# Nanobody edits against a DUF1311 domain-containing protein

The target is a DUF1311 domain-containing protein from Acetobacteraceae.

Target sequence: MTARLLCLLLTLLASLPAAAQEPCPARRNVDCAGAARAIDAAIAADPWLAIMDRAQRMRLDELAPLLGAESAAELAAQQAAWRRSLSRNLFFHPDGTLDAPDPRAVLRAAMEYRLMQLIRIEHDPSASIDGIWAGVQGEVTVEILGAGSYRISAGTADINNLAWTCGYEGEGESTRVEWLETRDGALELRREGVMLRVRMNLPQANGFCGAAGSLSGLFFRIGDVR

Starting nanobody, numbered sequentially along the chain: QWQLVESGGGLVQAGGSLRLSCTASGFSLGSYWSGWYRQTAGNEREWVAFIFYRRLIIYADSVEGRFTISRDNAKNTVYLQMNSLKPEDTAVYYCAAHRFDGDTNEFYDYWGQGTPVTVSS

This is the structural model for those sequences.
Amino acid sequence: MTARLLCLLLTLLASLPAAAQEPCPARRNVDCAGAARAIDAAIAADPWLAIMDRAQRMRLDELAPLLGAESAAELAAQQAAWRRSLSRNLFFHPDGTLDAPDPRAVLRAAMEYRLMQLIRIEHDPSASIDGIWAGVQGEVTVEILGAGSYRISAGTADINNLAWTCGYEGEGESTRVEWLETRDGALELRREGVMLRVRMNLPQANGFCGAAGSLSGLFFRIGDVR
Amino acid sequence: QWQLVESGGGLVQAGGSLRLSCTASGFSLGSYWSGWYRQTAGNEREWVAFIFYRRLIIYADSVEGRFTISRDNAKNTVYLQMNSLKPEDTAVYYCAAHRFDGDTNEFYDYWGQGTPVTVSS
């Protein structure tokens, strides 16, 4: 084992009393591992939720070879974060058992919405930069205005506990192939294969987010602007 | 009025084939997630195969490789081709269509009346 690989393993082990570091959007004073198990059990026990769970996994497997390794890894990471976020809109007893009159309706709405996003993900690296771009953290809309100008709308939120939100609307221009910059200097948008990378530029982006919030991230194309 | 009507069930010998059809009226199947469930006497209904939107298809483990779901949007019909049938495939087969409307927060779930399939040994 090389010294570099050993250092990586030691770093991972040091950061991986990981159950304590796993994001848990469940309410304070709740057993987060218990909440995750209760959600998994509720999904497995409901025939329609189980179908949607399987459909999401099958679509991810279908997309992986089509997106390429880097994009597939990003999608997998986003899906894991989305799965952990399911507790956000549910109620739990302190031991993590579900305390909701109809937890399955909340799960159904979240899981159908996510499945529709996954189904809509496009994998054409030659597609136009304008469109609707989605991630688990939010959406970015890039609309052609003409003459090299675009309207850019974006919204993101803290997927874990909604501690912050971000909202942006503005205009931008193409500065080079597959690049947009907003006129106020707040955002740079770059097409990276099948993904759109958004970067916030500080201090120009000050005021668009709550504290610790970000519009930065990676997004997948899910359709045209209409 | 909306309606789902199944056809194509019946009696067949083990190893044989059947093709089930389910035709929708009053709504477009292409706007829904549609597929098939089955139910044996004394048991809960179990899913068999589903087609989501335009192209995502899933099968239950017990039927994968033997059953094929397809949809003809022009005929507003979803099909289940069942090959290599086994006695354990004996059930009432139900067509279903599901949709969630995020604008109204409404769930739409439509069911057919069911078509019996008997696979003799």

All structures and binding outcomes here are computed predictions, and none comes from an experiment.

## CDR2 on the target helices

Problem: What is the expected affinity change for the I58L design?

Solution: None to speak of. The binder's Ile58 lies against target Ile51, Ala55 and Met58, while leucine keeps the last two and trades Ile51 for Arg54. Either of these equally sized hydrophobic side chains seems to suit the helix surface. The starting design remains the parent sequence, the one that new edits are made on and compared with.

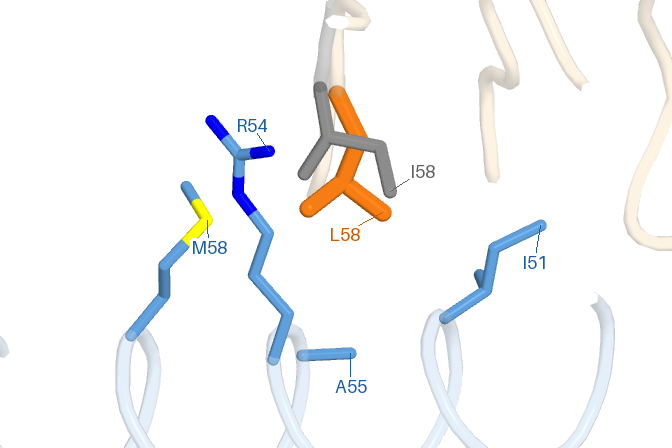
I58L beside target Ile51, Arg54, Ala55 and Met58, with the old side chain gray, the new one orange and target residues blue. Throughout, dashed lines are the polar contacts of just the one model drawn; the description keeps to bonds found in a majority of the models.

Problem: If we swap in F52I, is the binder predicted to hold the target any differently?

Solution: Not really. The binder's Phe52 touches target Ile51, Ala55 and Leu115, of which the smaller isoleucine reaches only Leu115. New contacts elsewhere, including a salt bridge from binder Arg55 to target Glu62, may compensate. The edit is not kept.

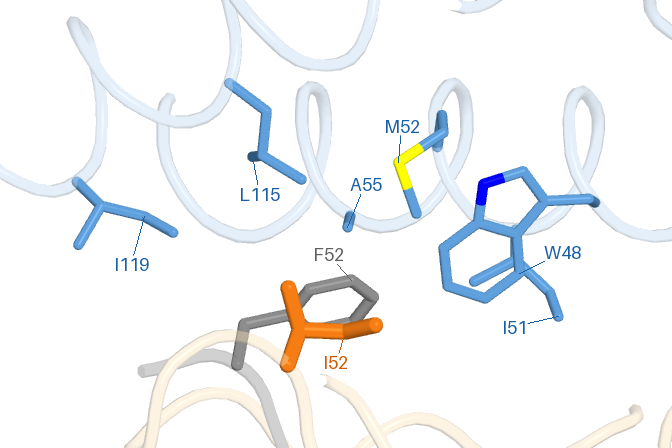
F52I among target Trp48, Ile51, Met52, Ala55, Leu115 and Ile119.

## CDR3 beside target Trp48

Problem: Is the H98Y design predicted to bind the target more strongly?

Solution: No, it appears to bind more weakly. The binder's His98 rests against target Trp48. The tyrosine design cannot be placed reliably on the target, so its contacts are unknown, though the larger ring may fit poorly here. His98 stays.

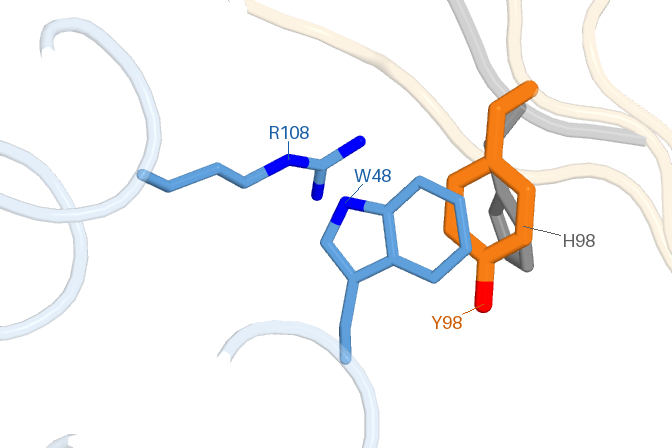
H98Y laid onto the parent's pose, with target Trp48 and Arg108.

## The edges of CDR2

Problem: After Y53S, how well is this binder expected to bind?

Solution: Probably better than before. Tyrosine and serine at binder position 53 both only graze target Ile119. Nearby, binder Phe52 gains target Trp48 and binder Leu56 gains target Ile119, while binder Tyr37 and Phe50 lose target Ile51. A small side chain may let the loop settle differently, but these mixed changes give no clear explanation. Y53S enters the parent sequence.

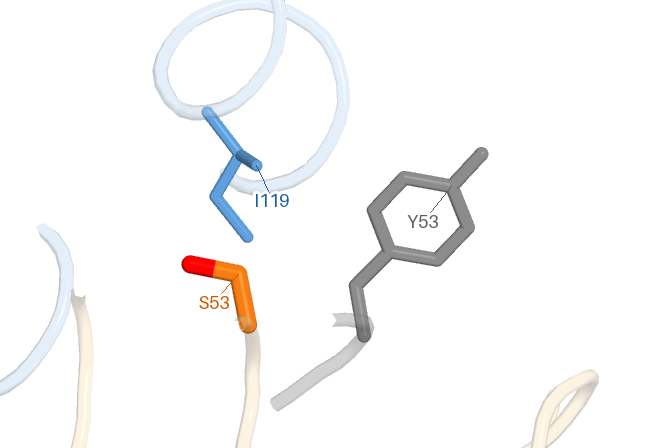
Y53S near target Ile119.

Problem: What affinity change is expected from Y59Q?

Solution: Essentially none. Binder residue 59 hydrogen-bonds to target Arg54 through its backbone in both designs, which probably explains why the side chain can change. The parent sequence keeps Tyr59.

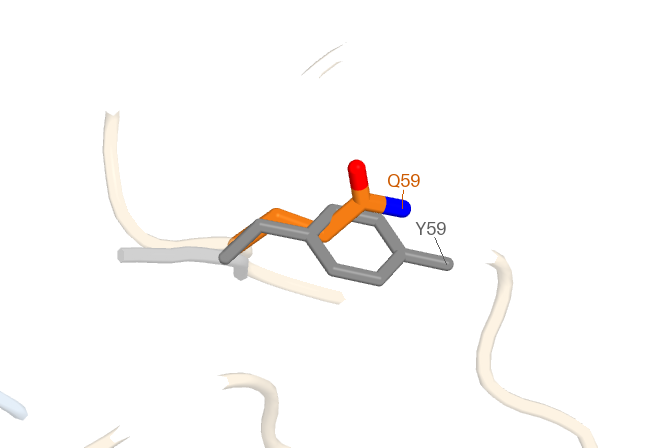
Y59Q, with no target residue close enough to be drawn.

## Along CDR3

Problem: With R99K swapped in, does the modelled hold on the target change?

Solution: No, it is much as before. The binder's Arg99 makes only glancing contact with target Arg108 and Glu112, and lysine just brushes Glu112. Both offer a long, positively charged side chain at the margin of the interface. Arg99 is retained.

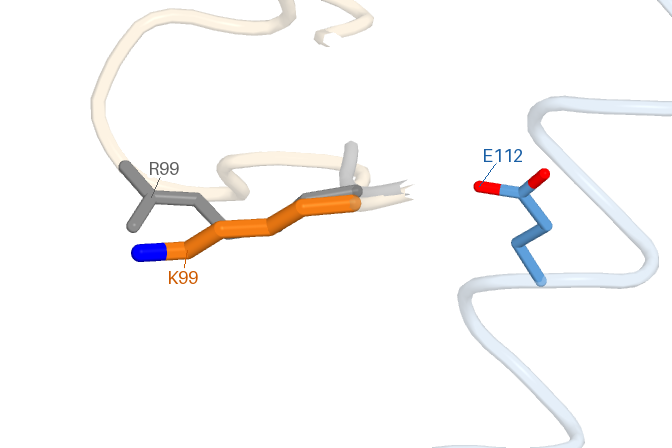
R99K near target Glu112.

Problem: Is R99F predicted to strengthen binding?

Solution: No, binding appears weaker. Phenylalanine has no persistent target contact where arginine had faint ones, and binder Phe107 exchanges target Ala105 for Glu112. Since lysine is tolerated, position 99 may favor a positive or flexible side chain near the acidic target Glu112. The edit is dropped.

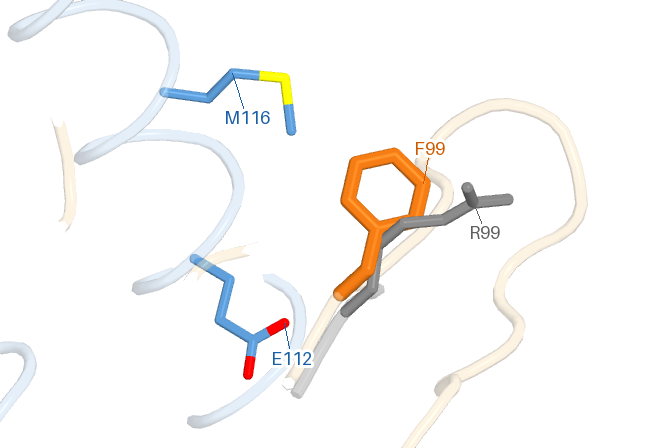
R99F with target Glu112 and Met116.

Problem: After S53F/H98F, which pairs a CDR2 edit with one in CDR3, how well is the binder predicted to bind?

Solution: Probably far less well than before. In the parent sequence, Ser53 skims target Ile119 and His98 meets target Trp48. The new design has no dependable pose for comparison. The result echoes the earlier preferences for serine and histidine over tyrosine at these positions, but neither edit can be blamed alone. Both are discarded.

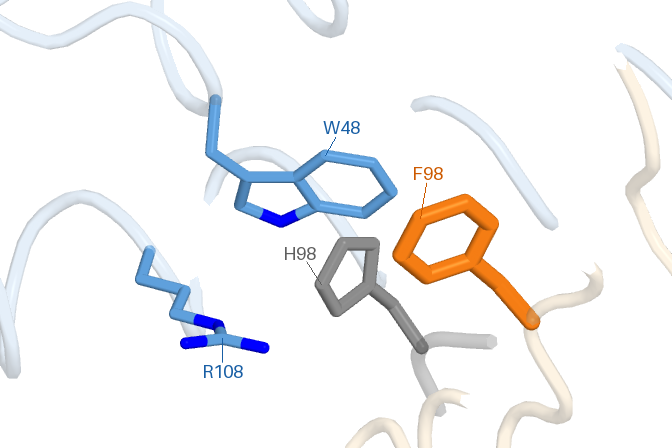
The H98F edit of S53F/H98F, with target Trp48 and Arg108.

Problem: What is the expected affinity change for the D109Q design?

Solution: A large decrease. The binder's Asp109 forms a salt bridge with target Arg108. Glutamine can make hydrogen bonds but has no negative charge, so losing that pairing is a plausible cause, although the new pose is too uncertain to confirm it. Asp109 stays.

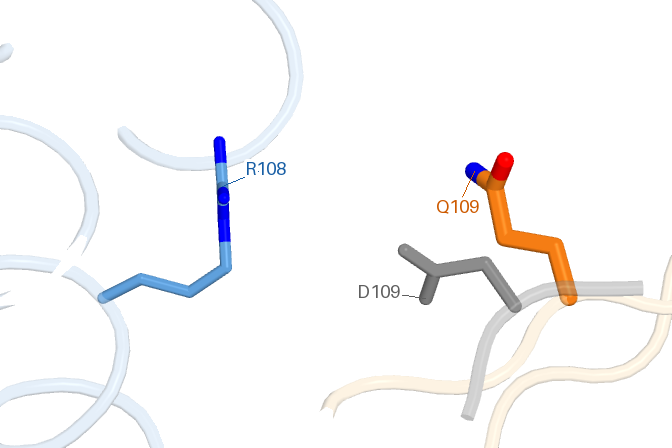
D109Q beside target Arg108.

Problem: If we swap in N105R, is the binder expected to hold on any differently?

Solution: Not really. Neither asparagine nor arginine at binder position 105 keeps a steady contact with the target, so the added charge seems to find no partner. The parent sequence is unchanged.

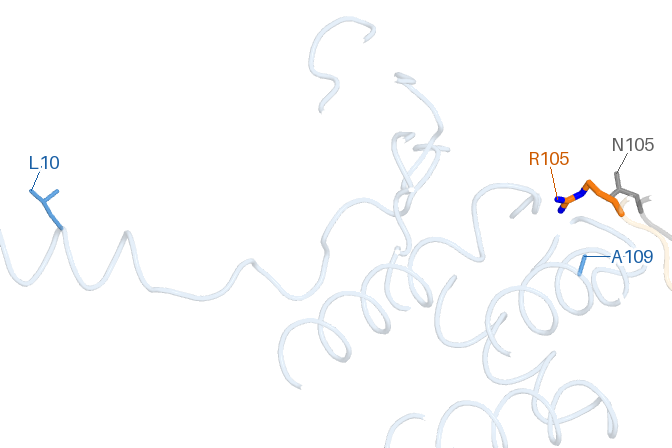
N105R with target Leu10 and Ala109.

## The CDR2 turn

Problem: Is the L56F/I57T design predicted to bind more strongly?

Solution: Yes, it appears to. The binder's Leu56 touches target Ala55, Met58 and Ile119, and phenylalanine keeps all three while adding Arg59. Binder residue 57 hardly reaches target Met58 in either form. Elsewhere, binder Tyr37 and Phe50 regain target Ile51, binder Phe52 loses target Trp48 and Ile51, and binder Arg55 is no longer close to the like-charged target Arg59.

The broader ring may cover this largely nonpolar patch better, but the edits are not tested separately. Both enter the parent sequence.

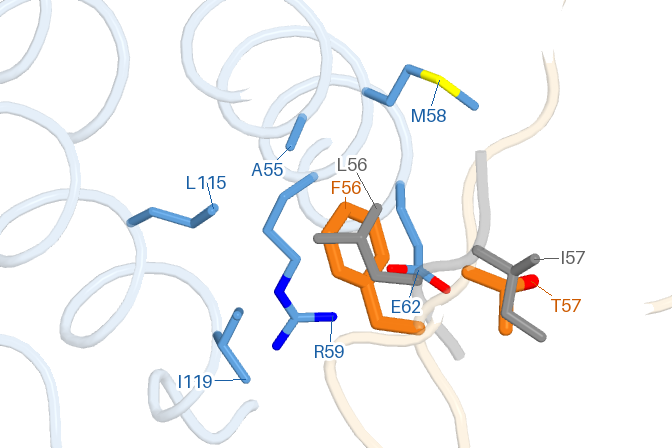
L56F/I57T with target Ala55, Met58, Arg59, Glu62, Leu115 and Ile119.

Problem: After R55G, how well does the modelled binder bind?

Solution: Probably better than before. The binder's Arg55 only brushes target Glu62, and glycine has no lasting target contact. The neighboring binder Arg54, however, now lies against target Ile119 and hydrogen-bonds to the backbone of target Arg120, despite approaching that residue's positive charge. Glycine permits unusual backbone angles, which may let the turn adopt this arrangement. R55G is carried forward.

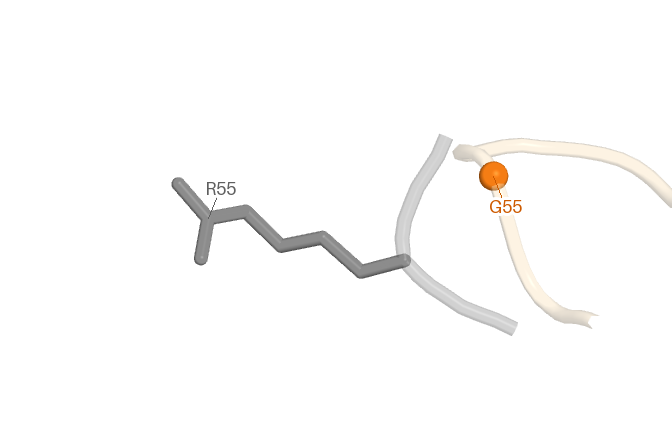
R55G, with no target residue near enough to be shown.

## Aromatic side chains across the three loops

Problem: What change in affinity is expected for F50M/F52M?

Solution: A large decrease. With methionine, binder position 50 keeps target Trp48 but loses Ile51. Binder position 52 keeps target Ala55, Leu115 and Ile119 but loses target Met52. Binder Tyr37 also parts from target Ile51, and the backbone hydrogen bond from binder Phe100 to target Glu112 disappears.

Methionine is hydrophobic too, so the flat, rigid shape of one or both rings probably matters. Neither edit is kept.

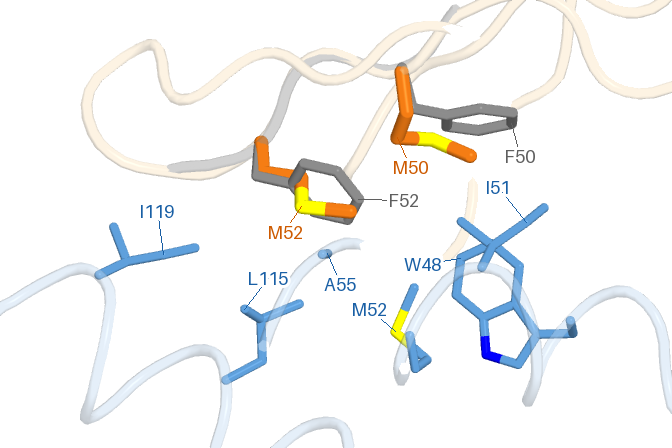
F50M/F52M among target Trp48, Ile51, Met52, Ala55, Leu115 and Ile119.

Problem: If we swap in W33V, does the predicted hold on the target change?

Solution: Yes, it weakens greatly. The binder's Trp33, in CDR1, spans target Trp48, Met52, Glu112, Leu115 and Met116, whereas valine reaches only Trp48. Binder Tyr37 again loses target Ile51, and binder Phe100 loses its hydrogen bond. Valine seems too small to bridge the two helical stretches as the indole ring does. Trp33 stays.

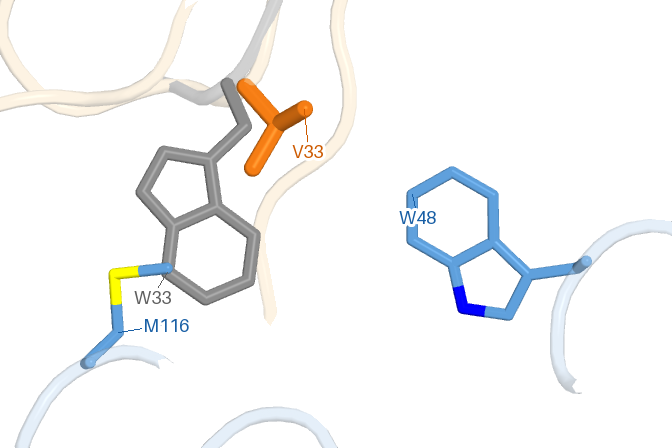
W33V with target Trp48 and Met116.

Problem: Is the F107H design predicted to bind the target more strongly?

Solution: No, it appears to bind more weakly. The binder's Phe107 sits against target Ala105 and Arg108. Histidine still touches Arg108 and adds hydrogen bonds to target Arg108 and Glu112, but the Ala105 contact goes, as does the backbone hydrogen bond of binder Phe100. New polar bonds must compete with water and may not repay those losses. Phe107 is retained.

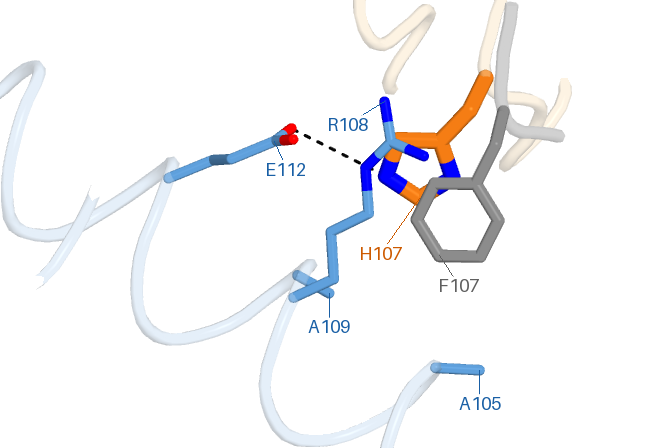
F107H with target Ala105, Arg108, Ala109 and Glu112.

## The whole interface

The highest-ranked design of the series carries Y53S/R55G/L56F/I57T and is predicted to bind far better than the starting design.

Final sequence: QWQLVESGGGLVQAGGSLRLSCTASGFSLGSYWSGWYRQTAGNEREWVAFIFSRGFTIYADSVEGRFTISRDNAKNTVYLQMNSLKPEDTAVYYCAAHRFDGDTNEFYDYWGQGTPVTVSS

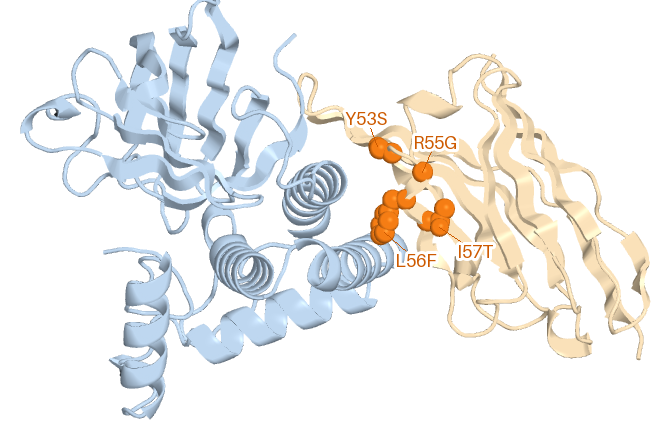
The final complex, with the target pale blue, the binder pale orange and the side chains that differ from the start as orange spheres.

The predictions favor a binder that lays aromatic rings across the target's helices. Binder Trp33 bridges the stretches around target Trp48 and Leu115, while binder Phe50, Phe52 and Phe56 cover the surface from target Trp48 and Ile51 to Met58 and Ile119. Binder Phe107 adds nonpolar contact with target Ala105 and Arg108. An aliphatic side chain serves at binder position 58, and isoleucine is tolerated at 52 in the starting design.

Among polar residues, the predictions favor a negative charge at binder position 109, facing target Arg108, along with histidine at 98 and arginine or lysine at 99. Binder Asp61 and the backbone of binder Tyr59 engage target Arg54. In the CDR2 turn, the preferred designs have small residues at 53 and 55, with Phe56 and Thr57 supported only as a pair.

The edits to avoid, on these predictions, are shrinking binder Trp33, replacing both Phe50 and Phe52 with methionine, neutralizing Asp109, enlarging the ring at 98, putting phenylalanine at 99, and exchanging Phe107 for a polar ring.